# Fitting a minibinder to a Roseibium phosphatase

Let us begin with the surface that the binder covered. It lay on a protein-tyrosine-phosphatase from Roseibium hamelinense, and joined a short helix, its flanking loops, another nearby loop and a piece of strand. The binder was a miniprotein of 85 residues. Nothing here was made or assayed: every structure and binding effect was computed.

Target sequence: MVKTTILFVCRDNALLGPLAEAYLNRVSSGMVRAFSAGLVPAGSLNSSVPKLLSAHGASAKGLGPKSVDVFLQPHAPMPDIVVHLEDLKSFGRQLDWVNDAKTQVWDIVSSPYRDATSAVAADCFQKIRACVDQIIDPKAHGAARPEHPFYELGLTA

Starting binder: MSEEEIEKKLKKTAEKVVEELEKKFGEKPEKESISDFYPRDDDKWYLFLNFTISGKPITILLFYVNGVIYVLIFVDGNVSIFKVP

On the target, the helix carried D69, V70 and F71, between loop residues G62 to S67 and Q73 to P77. The other loop supplied P41 to G43, and the strand R33 and F35. A script chose the binder's mutations, and each mutant was compared with the template, the best design so far.

## Y38F, D42G and T59N

The starting binder had no reliable pose, so the old contacts of Y38, D42 and T59 were unknown. With these mutations, predicted binding was stronger, and this became the template. F38 lay against target R33 and F35, while G42 made no lasting contact. N59 hydrogen-bonded to the target backbone at P65 and S67 and leaned on K66. An aromatic contact and a backbone-binding amide may together have settled the pose.

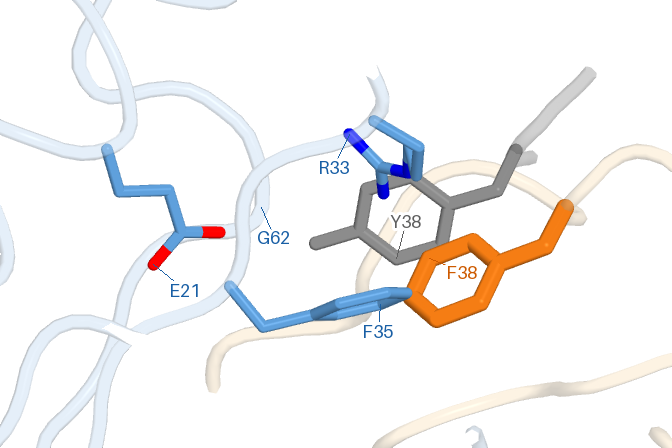
Y38F near target R33 and F35, with the old side chain gray, the new one orange and target residues blue. Each close-up shows one of several predicted models, with close polar atoms joined by dashes; only those that persist from model to model count as bonds in the text.

## F63M and F74Y

Binder F63 had rested on target H75, and binder F74 on target P41, S67 and D69. This pair was expected to help greatly, and we carried both forward. M63 kept the histidine contact, Y74 kept the proline and serine, and binder Y70 also reached target H75. Flexible methionine or a hydroxyl beside a polar loop may have fitted better, but the contacts hardly explained so large a gain.

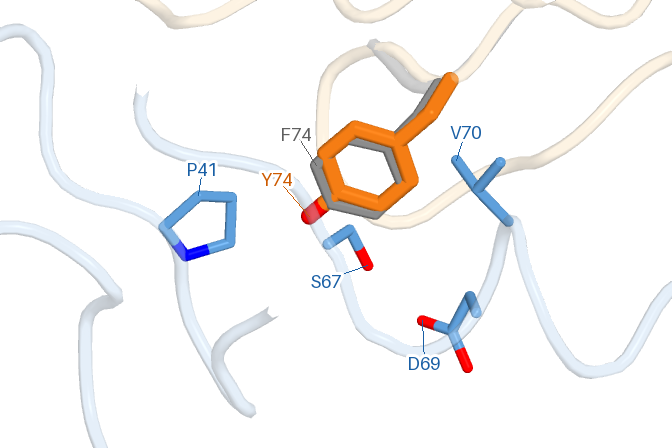
F74Y beside target P41, S67, D69 and V70.

## L72K and Y74F

Binder L72 had touched target V70 and Q73, and Y74 target P41 and S67. Predicted binding fell sharply, so the template stood. K72 hydrogen-bonded to the backbone of target P74, but F74 moved toward the helix, and binder P57 lost target P41 and A42. One new bond apparently could not repay the loosened hold on that loop.

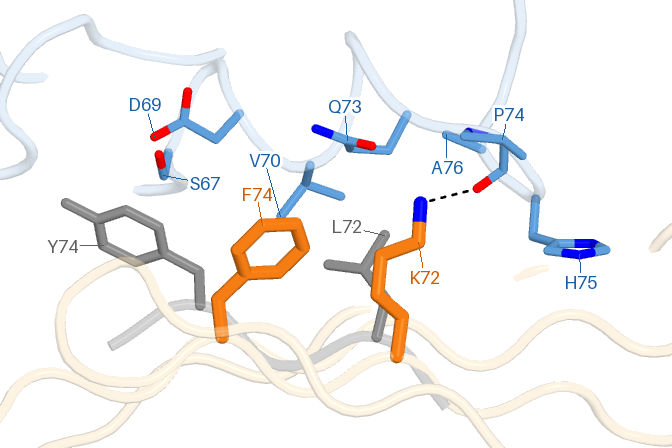
L72K and Y74F around target V70, Q73 and P74.

## E32N and L61F

Binder E32 had only grazed target G43, S44 and L63, whereas L61 sat on target V70 and A76. These mutations were expected to hurt badly. N32 bonded to the target's G43 backbone, and F61 met target V70 and P77. However, binder F48 lost target V70, and binder Y46 lost its bond to the target's H75 backbone. The larger ring may have crowded its neighbors.

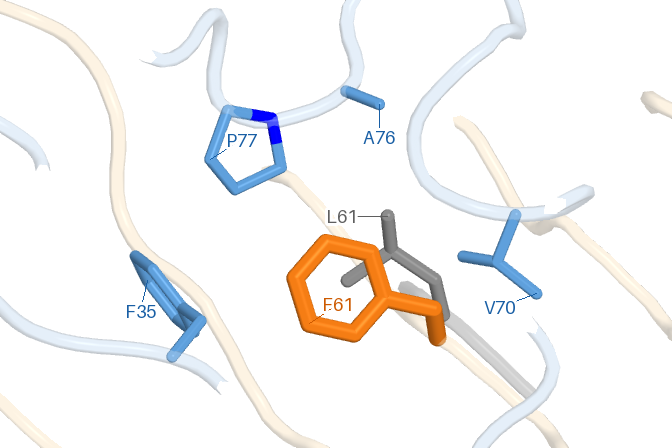
L61F among target F35, V70, A76 and P77.

## W45E, N50T and L61W

Binder W45 had no stable contact, N50 brushed target G64 to K66, and L61 again began on target V70 and A76. Predicted binding was much weaker. E45 stayed off the target, T50 touched target G64, and W61 spread across target F35, V70, F71 and P77. Notice the cost: binder F38, Y46 and L72 each lost an interaction, suggesting that tryptophan displaced other side chains.

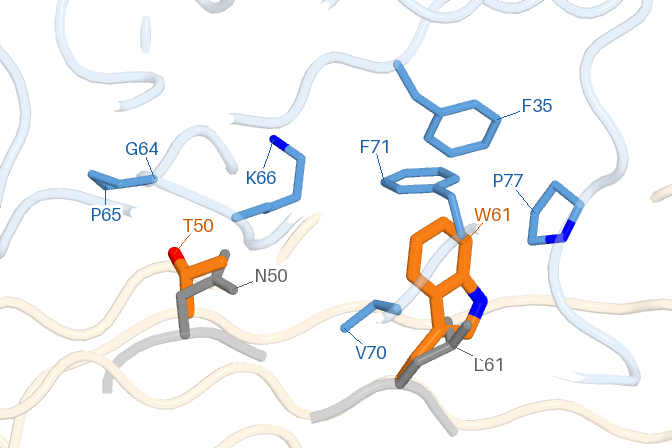
L61W and N50T near target G64, V70 and F71.

## T52H and M63H

Binder T52 had lain against target G43, and M63 against target H75. Predicted binding was essentially unchanged, and we kept the template. H52 only skimmed the glycine. H63 retained its contact and bonded to the target's H75 backbone, while binder Y46 lost its own bond there, perhaps an even trade.

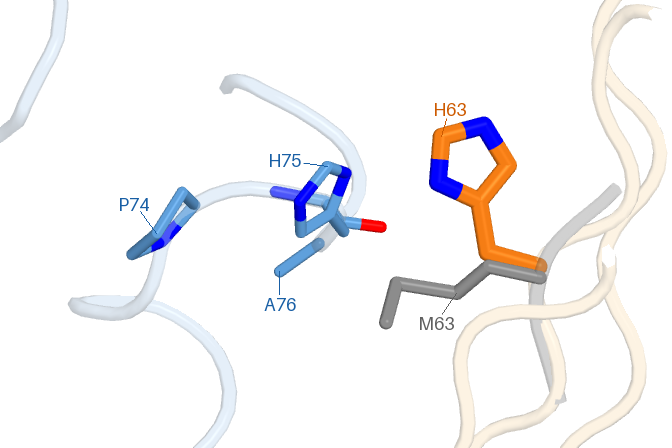
M63H beside target P74, H75 and A76.

## Y46I, T52K and P57I

Binder Y46 had bonded to the target's H75 backbone and covered A76 and P77. T52 touched target G43, and P57 target P41 and A42. The combination was expected to hurt severely. I46 kept only target P77, K52 stayed on target G43, and I57 met target P41 and G43. The pose shifted, and binder F38 left target R33 and F35. Losing the tyrosine hydroxyl and the rigid proline plausibly loosened the fit.

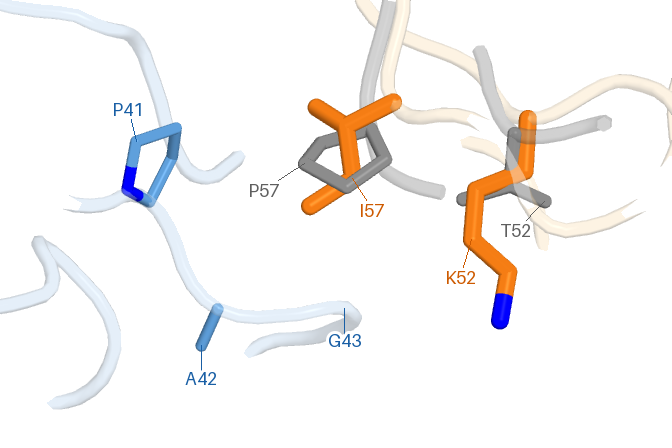
P57I and T52K against target P41, A42 and G43.

## N59I and M63Y

Binder N59 had held the target backbone at P65 and S67 while touching K66, and M63 lay on target H75. Here predicted binding was far weaker. I59 and Y63 still touched the lysine and histidine, respectively, but both backbone bonds vanished and the pose moved. Isoleucine has no polar group to replace the amide, a likely part of the loss.

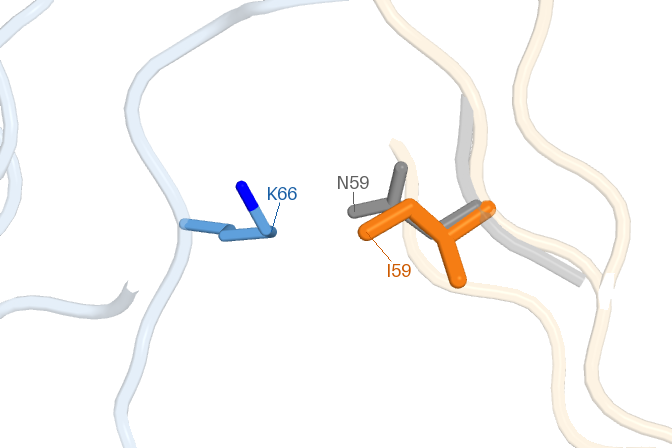
N59I by target K66, with the old binder overlaid on the new pose.

## N59T, M63Y and I81S

Binder N59 and M63 started from those same contacts, and I81 scarcely reached target P74. Predicted binding was weaker. T59 touched target K66 and V70 and kept the S67 backbone bond, but not the one to P65. Y63 moved to target P77, and S81 had no lasting contact. Threonine seemed only a partial substitute for asparagine, though both weakened mutants also shared Y63.

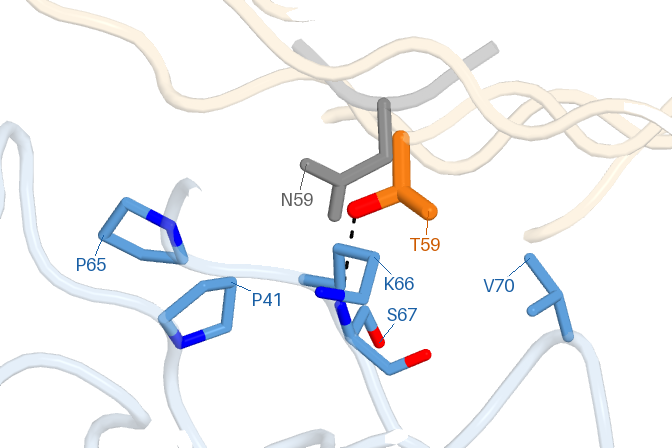
N59T near target P65, K66, S67 and V70.

## D36Q, D41E and F48W

Binder D36 had formed a salt bridge with target R33, and D41 grazed target V2. F48 nestled among target F35, K66, V70 and F71. This set was expected to hurt. Q36 touched target G62, and E41 formed salt bridges with target K3 and R33. W48 lost target F35, and binder R40 and Y46 lost hydrogen bonds. Exposed charge pairs, which compete with water, may not have offset the disturbed packing.

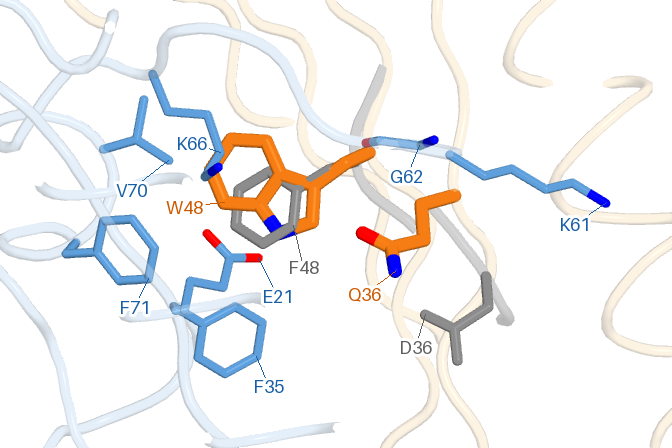
F48W and D36Q near target F35, G62, V70 and F71.

## P57G and Y70H

Binder P57 had covered target P41 and A42, and binder Y70 touched target H75. Predicted binding dropped steeply. H70 kept its partner, but G57 merely brushed target G43. Glycine probably gave up both the nonpolar surface and the stiffness of proline.

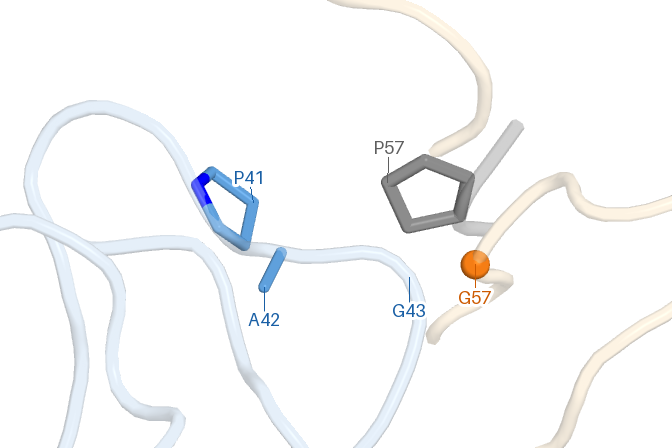
P57G opposite target P41, A42 and G43.

## D41F and Y46S

Binder D41 had hardly met target V2, while Y46 held the target's H75 backbone, A76 and P77. The two mutations were expected to hurt a great deal. F41 gained target T5, F35 and P77, but S46 lost steady contact altogether. Serine has a hydroxyl too, yet was presumably too short to deliver it.

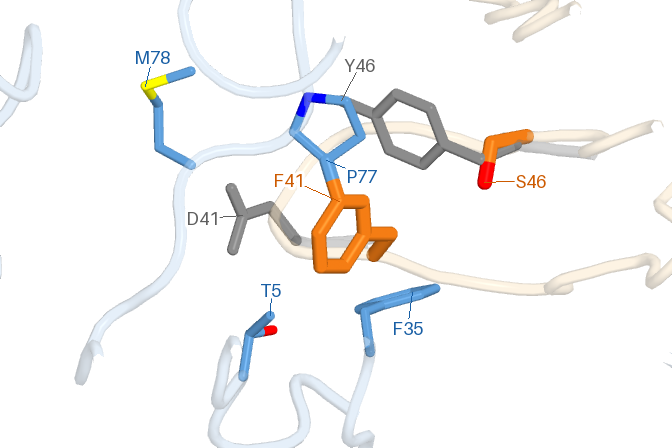
D41F and Y46S near target T5, F35 and P77, with the old binder overlaid on the new pose.

## E32S, F38L and F48V

Binder E32 had been marginal, but F38 covered target R33, F35 and P77, and F48 target F35, K66, V70 and F71. Predicted binding became much weaker. Neither S32 nor L38 held the target, and V48 only grazed its K66. Shrinking both rings likely left the hydrophobic patch poorly covered.

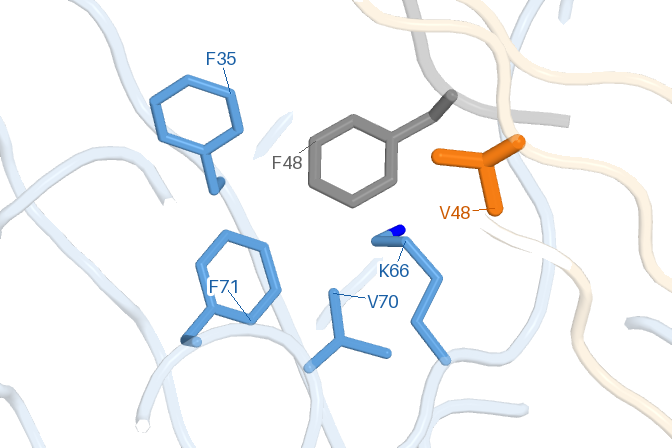
F48V facing target F35, K66, V70 and F71.

## P39F and I81S

Binder P39 had no consistent contact, and I81 only skimmed target P74. Predicted binding was far stronger, giving us a new template. F39 covered target R33, F35 and P77, while S81 stayed clear. As the pose shifted, binder F37 reached target F35, binder F38 left target R33, and binder S35 took over from S33 at target G62 and L63. The added ring was the likelier cause, although it was never tried alone.

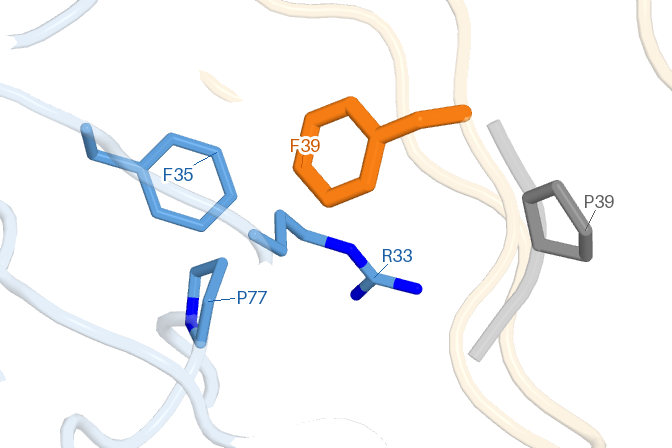
P39F against target R33, F35 and P77, with the old binder overlaid on the new pose.

## L61W and Y74F

Binder L61 had sat on target V70 and A76, and Y74 on target P41, S67 and D69. This mutant was expected to hurt considerably and was set aside. F74 lost the aspartate. W61 occupied target K66, V70 and F71, while binder F48 moved off the first two toward target F35 and P77. The rings apparently competed for one site.

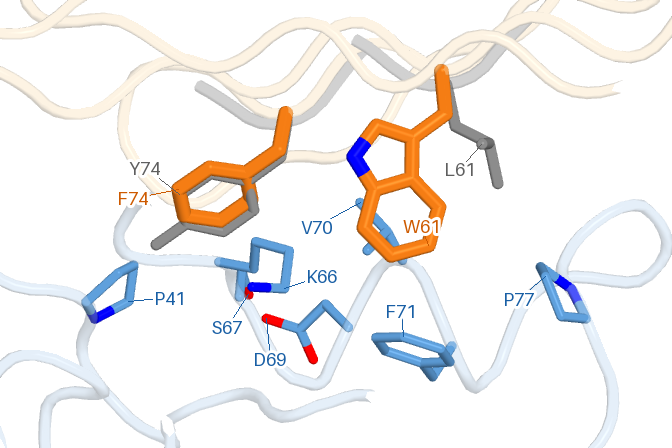
L61W and Y74F around target K66, S67, D69, V70 and F71.

## What this target wanted

The best design carried Y38F, P39F, D42G, T59N, F63M, F74Y and I81S. Its interface was confidently modelled, with predicted binding far stronger than at the start.

Final binder: MSEEEIEKKLKKTAEKVVEELEKKFGEKPEKESISDFFFRDGDKWYLFLNFTISGKPINILLMYVNGVIYVLIYVDGNVSSFKVP

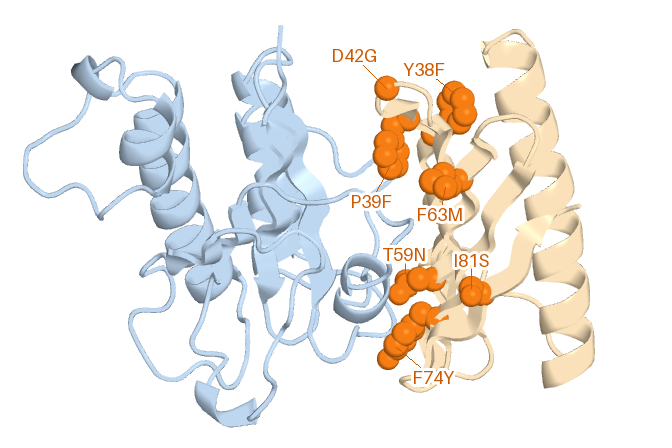
The final complex, with the target pale blue, the binder pale orange and side chains differing from the start as orange spheres.

So what should we take home? The predictions favored aromatic cover for the target's hydrophobic patch: binder F37 and F39 over target F35, and binder F48 against target K66, V70 and F71. Beside them, they favored a modest leucine at binder position 61.

They also favored polar groups able to reach exposed target backbone, with binder N59 at target P65 and S67, and binder Y46 at target H75. At the edges, they favored binder P57 and Y74 by target P41, and methionine, or possibly histidine, at binder position 63 against target H75.

The changes to avoid were large rings at binder position 61, small side chains at 46 and 48, and replacement of binder N59, P57 or Y74. Because mutations came in groups, each preference remained an inference. Still, new contacts repeatedly went with weaker predicted binding when established ones were lost.